An isoleucine on one helix of rhodniin, the thrombin inhibitor of Rhodnius prolixus, formed a hydrophobic knob on an otherwise largely acidic site. An 85-residue minibinder was modelled against this site and varied a few swaps at a time. All structures were predicted, and every effect on binding was computed from those models rather than measured.

Target sequence: EGGEPCACPHALHRVCGSDGETYSNPCTLNCAKFNGKPELVKVHDGPCEPDEDEDVCQECDGDEYKPVCGSDDITYDNNCRLECASISSSPGVELKHEGPCRT

Starting binder sequence: NLILFFVLLKMIIKIFSKPAGTEEGQIERYKSYKRLRRTLRYNKDKISLKQLREMIRFVKKNYSMKDPFASLIVRILKKMAKKKQ

Predicted complex (target, then binder):
Amino acid sequence: EGGEPCACPHALHRVCGSDGETYSNPCTLNCAKFNGKPELVKVHDGPCEPDEDEDVCQECDGDEYKPVCGSDDITYDNNCRLECASISSSPGVELKHEGPCRT
Amino acid sequence: NLILFFVLLKMIIKIFSKPAGTEEGQIERYKSYKRLRRTLRYNKDKISLKQLREMIRFVKKNYSMKDPFASLIVRILKKMAKKKQ
């Protein structure tokens, strides 16, 4: 049997939750918190960024050009870029050797 | 903010609780990493320098720096700590 639905206003004041979901307003986020996500917190006001617009390798910006060769035979600009590619791949990318891949 | 600090630590633990050897585990690790990254970025003013240092020590103590998730998390935390001097 389901619990009672939350009674939230229809006011649109989007917030981004720590679970990666955009909630229509803080009330709907609190509703989710109390209905199964007790660790949920508001990350920021406004919607979560879309996945297609998120640059997950942004922390690698400013690193020197020191190419490395990945186990996928792709040359990465530096080790940070290789690590970043590895987290989004299955299987992950491992360092094959320093320097660019040999063709 | 103490609540946020514990939420962040639990988010870090959650990343490494998923199996790294499967496609599903890797996808879930990546999703959890993105959530951690967003939470850090938007709440940097609520995280003290001391808390950042504690999180760095926690990651280095519990996870290998050869793990790219751990390496990238430490990189983010160190950059945040540097900006706080």
């Amino acid at each position: 049997e389901g619990g009672e639905p939350c009674a939230c206003p229809h006011a649109l004041h989007r917030v981004c939750g720590s679970d990666g979901e955009t909630y229509s307003n803080p009330c709907t986020l609190n509703c989710a918190k109390f209905n199964g996500k007790p660790e949920l917190v508001k990350v920021h006001d406004g919607p979560c960024e879309p996945d297609e617009d998120e640059d997950v390798c942004q922390e690698c910006d400013g690193d020197e050009y020191k190419p490395v060769c990945g186990s996928d035979d792709i040359t990465y600009d530096n080790n940070c870029r290789l690590e970043c590619a590895s987290i989004s791949s299955s299987p992950g990318v491992e360092l094959k050797h320093e320097g660019p891949c040999r063709t | 903010n103490l609540i946020l600090f514990f939420v962040l630590l639990k988010m870090i633990i959650k990343i490494f609780s998923k199996p790294a050897g499967t496609e599903e585990g890797q996808i879930e690790r990546y999703k959890s990493y993105k959530r951690l990254r967003r939470t850090l970025r938007y709440n940097k003013d609520k995280i003290s320098l001391k808390q950042l240092r504690e999180m760095i020590r926690f990651v280095k103590k519990n996870y290998s720096m050869k793990d790219p998730f751990a390496s990238l998390i430490v990189r983010i935390l160190k950059k945040m700590a540097k900006k706080k001097q």

The knob, target I87, was enclosed by Y30 and Y33 of binder helix 2 and by P68, F69 and L72 of helix 4. Helix 2 continued past target V56, H44 and V43 and paired basic side chains with target E49, D51, E54 and E59. Helix 4 also reached target D63, C80 and E83, while helix 1 touched target E39 and V41. Each mutant was made from and compared with the reference, meaning the best design up to that point, initially the starting binder.

Q26N in helix 2 and I76R in helix 4 together weakened predicted binding. Binder Q26 had hydrogen-bonded to the backbone of target S86 and S89 and rested on S90, whereas the shorter asparagine only grazed P91. Binder I76 had lain against target E59, which the arginine hardly reached. Either loss could have been responsible.

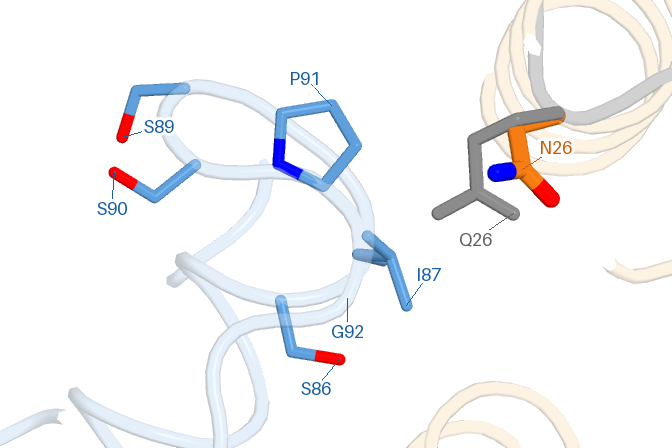
Binder swap Q26N near target S86, S89, S90 and P91, with the old side chain gray, the new one orange and target residues blue. Throughout, dashed lines are the polar contacts of just the one model drawn; the description keeps to bonds found in a majority of the models.

Q26R with R38L, both in helix 2, gave stronger predicted binding. Binder R26 exchanged the glutamine's hydrogen bonds for contact with target P91. Binder L38 gave up salt bridges to target E49 and E54 and settled against H44 and P50. Those rings plausibly suited a compact hydrophobic side chain, although neither swap was tested alone. This mutant became the reference.

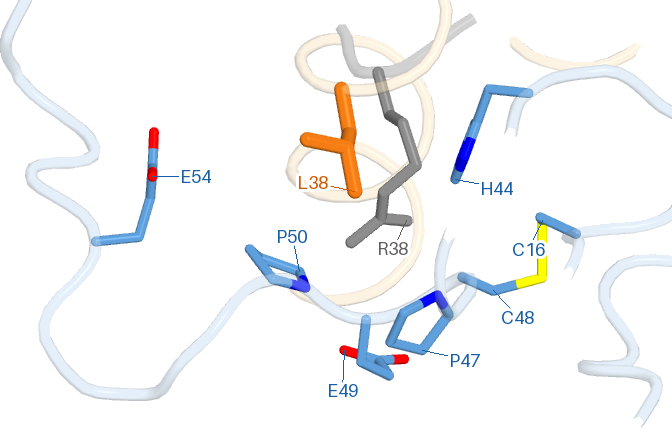
Binder swap R38L beside target H44, E49, P50 and E54.

Predicted binding was essentially unchanged by F6I, Y30F and L49K, and the swaps were not kept. Binder positions 6 (helix 1) and 49 (helix 3) had no lasting contact with the target before or after. F30 met target V56, I87 and S88 just as the tyrosine had, suggesting that the hydroxyl was dispensable.

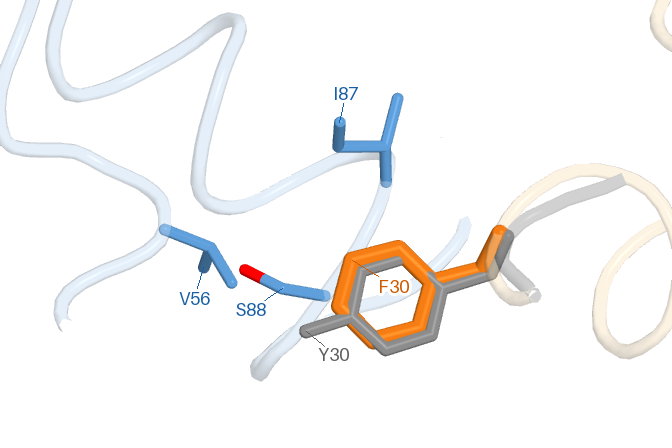
Binder swap Y30F against target V56, I87 and S88.

A mutant pairing Y30F with K44S also left predicted binding about the same. The binder's ring again kept its partners, and position 44 of helix 2 engaged the target as neither lysine nor serine. The reference was retained.

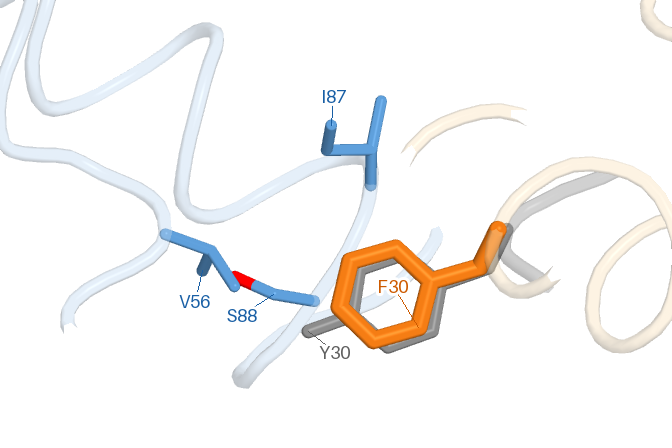
Target V56, I87 and S88 around binder swap Y30F.

L38W and N43W, in helix 2, made predicted binding much weaker. Binder W38 still touched target H44 and P50, and W43 kept the hydrogen bond to the backbone of target V43 while adding contact with V43 and H44. Elsewhere, binder K34 left target P50 and binder R37 lost its salt bridge to target E54. The bulky rings may have disturbed the seating of the helix.

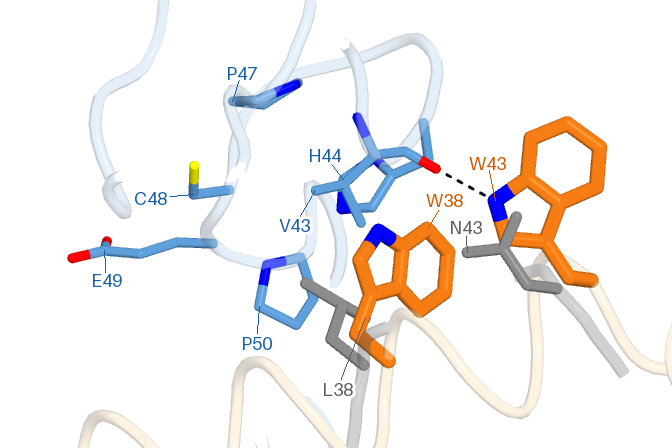
Binder swaps L38W and N43W along target V43, H44 and P50.

With R26N, L38R and K44S, predicted binding was weaker. Binder N26 only brushed the target loop around P91, where the arginine had rested. Binder R38 formed a salt bridge to target E54 and a hydrogen bond to the P47 backbone, but these did not add up to a net gain. Since K44S had been tolerated earlier, the cost probably arose at binder position 26, 38 or both.

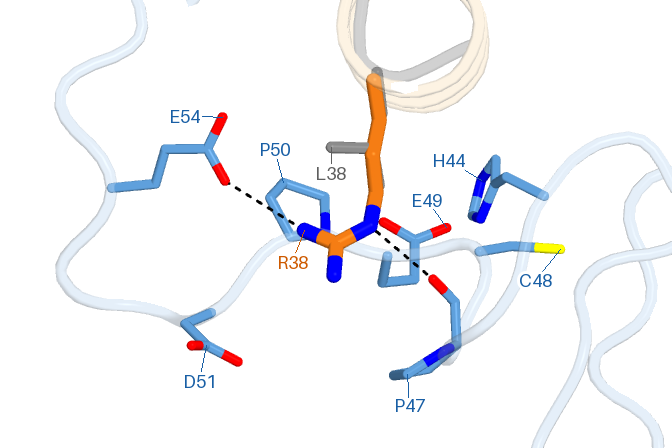
Binder swap L38R among target H44, P47, P50 and E54.

The T39H and K79A mutant had far weaker predicted binding. In helix 2, binder H39 kept the threonine's contact with target V43 and added a hydrogen bond to H44. In helix 4, alanine could not replace the lysine's hydrogen bonds to the backbone of target E59 and D61. Loss of that anchor was a plausible cause, though the larger histidine may also have fitted poorly.

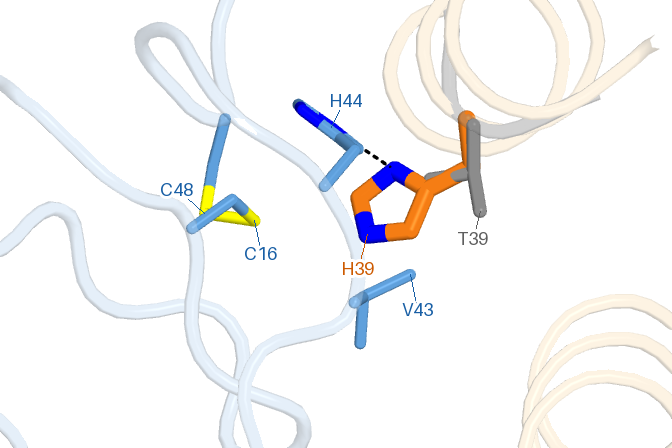
Binder swap T39H next to target V43 and H44.

F6I, E24K and Y30F together made predicted binding slightly stronger, and all three entered the reference. Binder F30 preserved the contacts with target V56, I87 and S88, and positions 6 and 24 had no stable target partner, so the contacts did not explain the gain. Replacing glutamate with lysine in helix 2 may have improved long-range attraction to the acidic target.

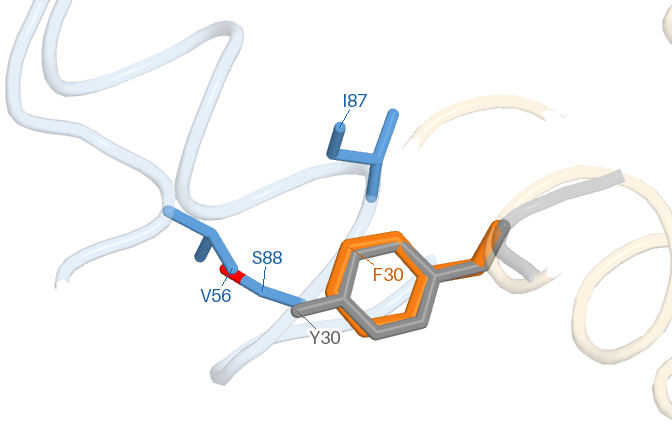
Binder swap Y30F facing target V56, I87 and S88.

Predicted binding became much weaker with R37H and F69Q. Binder R37 had formed salt bridges to target E54 and E59, and the histidine offered hydrogen bonds to E59 and the V56 backbone instead. In helix 4, binder Q69 still touched target I87, but a polar amide probably covered the isoleucine less well than a phenyl ring. Binder R75 and K79 also lost contacts with target E59.

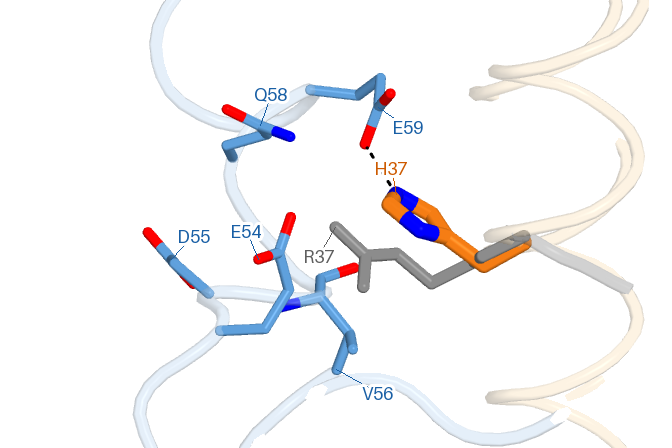
Binder swap R37H near target E54, V56 and E59.

Two helix 4 swaps, L72Y and K79R, produced no clear change in predicted binding and were not carried forward. Binder Y72 added target C60 to the leucine's partners E83, C84 and I87. Binder R79 kept a hydrogen bond to the target E59 backbone and paired with D63. These gains may have been offset as binder P68 left target E83 and I87 and binder S71 lost its hydrogen bond to E83.

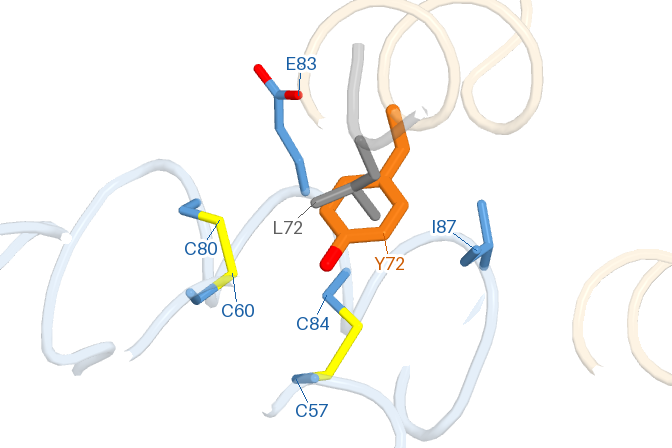
Binder swap L72Y among target C60, E83, C84 and I87.

Y42T combined with N43W greatly weakened predicted binding. Binder Y42 had leaned on target H44, which the small threonine scarcely reached. Binder W43 lacked the asparagine's hydrogen bond to the target V43 backbone and made only glancing contact. Binder K34 and L38 both came away from target P50, suggesting that this stretch of helix 2 had loosened.

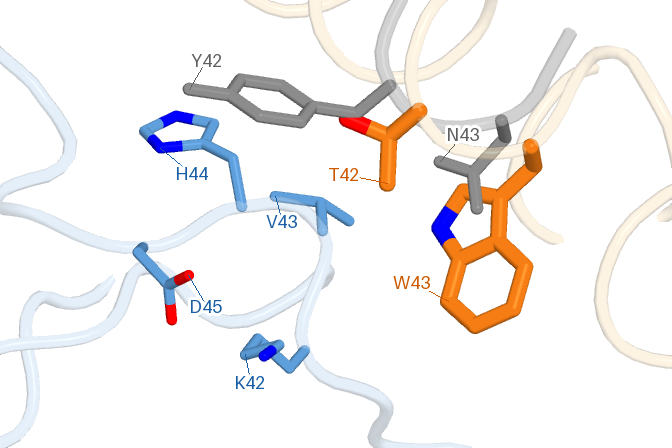
Binder swaps Y42T and N43W beside target K42, V43 and H44.

For R35S with R37K, predicted binding was much weaker. Binder R35 had lain across target G20 and C48, whereas serine touched S18. Binder K37 retained the salt bridge to target E59 but not that to E54. The whole binder shifted, bringing M11 and K14 of helix 1 onto the target, so the damage may have reflected a changed docking position as well as local losses.

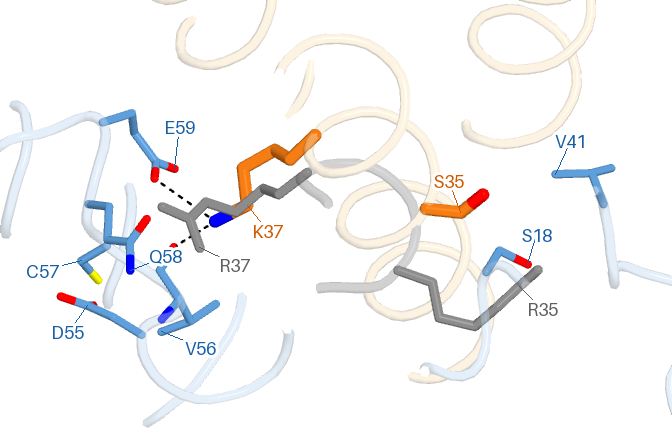
Binder swaps R37K and R35S with target S18, V56 and E59.

R37M with R75H strengthened predicted binding, and this mutant became the reference. Binder M37 lay against target E59 without the arginine's salt bridges, while binder R41, a turn along the helix, gained a salt bridge to E59 and contact with target Q58. In helix 4, binder H75 stayed on target C80 and held D63 by a hydrogen bond in place of a salt bridge. Charge at binder position 37 thus appeared dispensable, perhaps because R41 could take over.

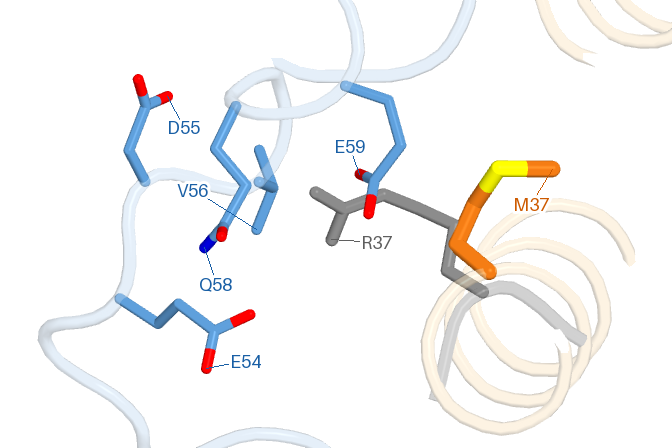
Binder swap R37M near target E54, Q58 and E59.

K34Y and S71R led to weaker predicted binding. Binder Y34 kept target P50 and added contact with V56 and a hydrogen bond to E54. Binder R71 turned the serine's hydrogen bond with target E83 into a salt bridge. However, binder L38 lost target E49 and P50, so the larger side chains may have gained their contacts at the expense of existing ones.

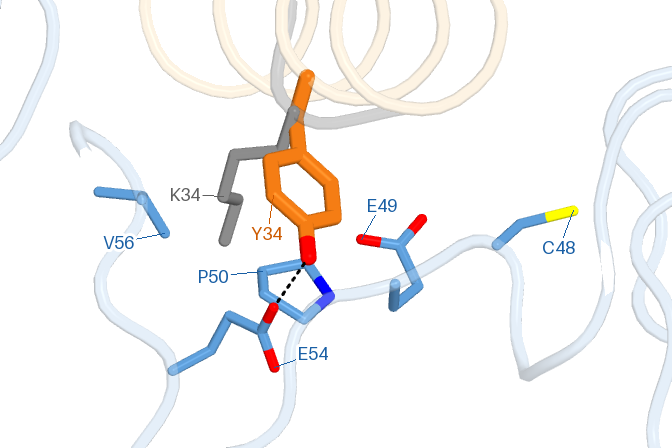
Binder swap K34Y against target P50, E54 and V56.

The helix 2 mutant carrying T39L and R41N showed far weaker predicted binding. Binder L39 kept target V43 and added H44. The short, neutral N41 lost the arginine's salt bridges to target E54 and E59, and binder M37 also parted from E59. Leaving these glutamates without their partner probably mattered, although a cost from L39 could not be excluded.

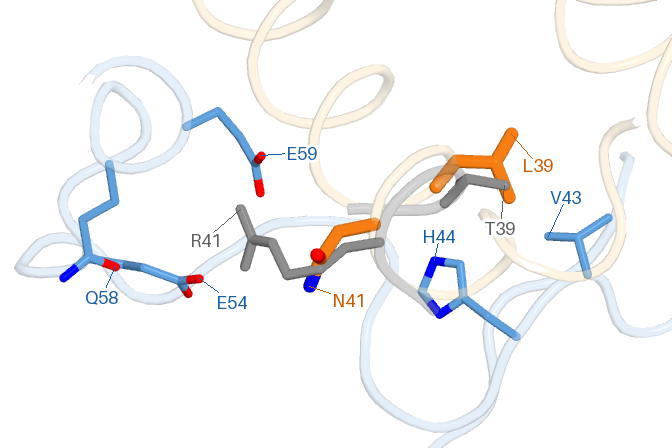
Binder swaps R41N and T39L with target V43, H44, E54 and E59.

Predicted binding was weaker after R26S and S71Y. Binder S26 no longer reached target P91. Binder Y71 lay against target E83 and hydrogen-bonded to target N79 instead, and binder T39 lost target V43. The shortened reach at position 26 and the added bulk at 71 were both plausible causes.

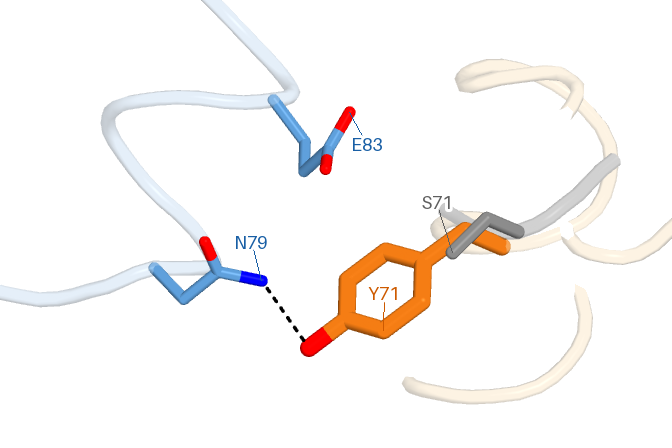
Binder swap S71Y beside target N79 and E83.

F30L with H75R left predicted binding roughly level, and the reference stood. Binder L30 remained on target I87 and S88 but released V56, which binder K34 picked up. Binder R75 kept target C80 and paired with E83 rather than D63. Both positions seemed to accept substitution, unless opposing effects cancelled.

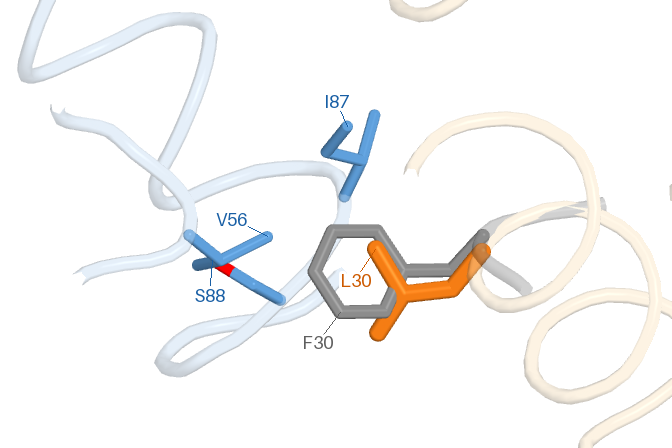
Binder swap F30L near target V56, I87 and S88.

R41Y with H75R made predicted binding much weaker. Binder Y41 found no lasting partner, forfeiting the salt bridges to target E54 and E59, whereas binder R75 paired with target D63 and E83. Because H75R had been tolerated in the preceding mutant, the loss of R41 was the likelier cause, consistent with the mutant containing R41N.

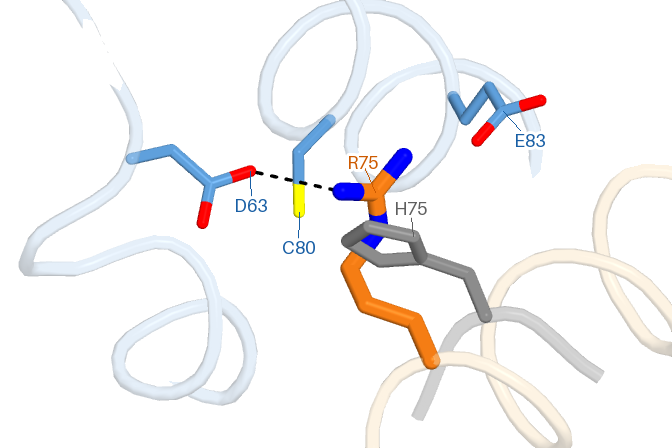
Binder swap H75R among target D63, C80 and E83.

Combining M37K, L38R and S71Y gave weaker predicted binding. Binder K37 and R38 formed salt bridges to target E59 and E54, respectively, while binder R41 lost its hold on target Q58 and E59. Binder Y71 again hydrogen-bonded to target N79 in place of E83. The new charges may have competed with R41 for the same glutamates, though the three effects could not be separated.

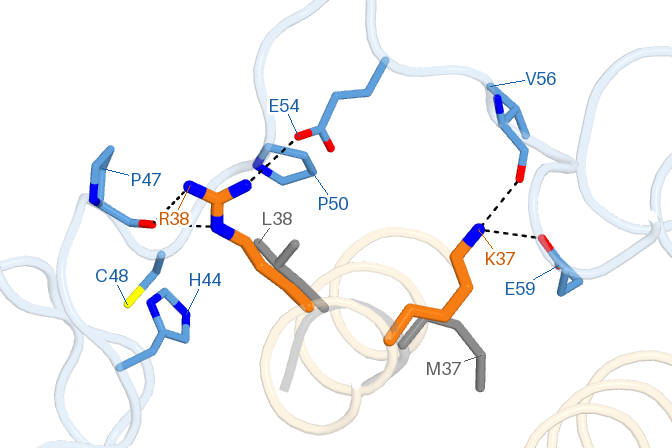
Binder swaps L38R and M37K with target H44, P50, E54 and E59.

The best design overall was the reference established by R37M and R75H, which also carried F6I, E24K, Q26R, Y30F and R38L. Its predicted binding was much stronger than that of the starting binder, and its interface was modelled with confidence.

Final binder sequence: NLILFIVLLKMIIKIFSKPAGTEKGRIERFKSYKRLMLTLRYNKDKISLKQLREMIRFVKKNYSMKDPFASLIVHILKKMAKKKQ

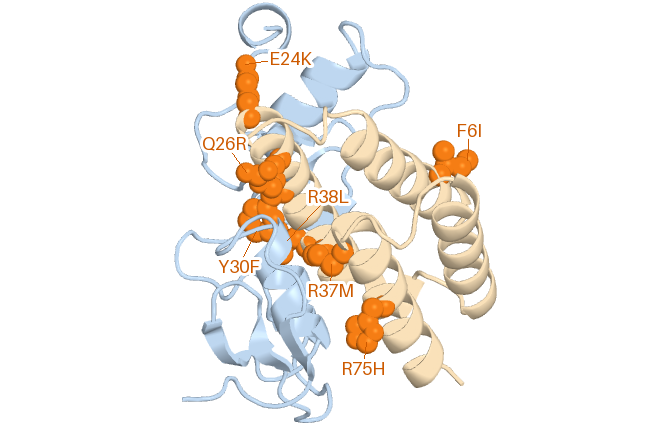
The whole final complex, with the target pale blue, the binder pale orange and side chains that differ from the start shown as orange spheres.

The predictions favored an interface carried by binder helices 2 and 4, although the role of each position remained an inference because swaps always came in groups. Target I87 was best served by a hydrophobic cover from binder F30, Y33, P68, F69 and L72, with tyrosine or leucine tolerated at 30 and tyrosine at 72. Along target V43, H44 and P50, the preferred binder residues were a leucine at 38, a small threonine at 39, an aromatic ring at 42 and a backbone-bonding asparagine at 43. A long arginine at binder position 26 reached target P91.

On the acidic surface, the predictions favored well-placed charge over additional salt bridges. Binder R41 held target E54 and E59, with neutral M37 alongside, and binder K31 and R35 paired with target E49. Near target D63 and E83, the binder fared best with serine at 71, histidine or arginine at 75 and a long basic side chain at 79. The changes to avoid, judged by the mutants with weaker predicted binding, were removing R41, shortening binder residues 26, 35, 42 or 79, making 69 polar, placing lysine or histidine at 37, restoring arginine at 38, and adding bulk at 34, 38, 39, 43 or 71.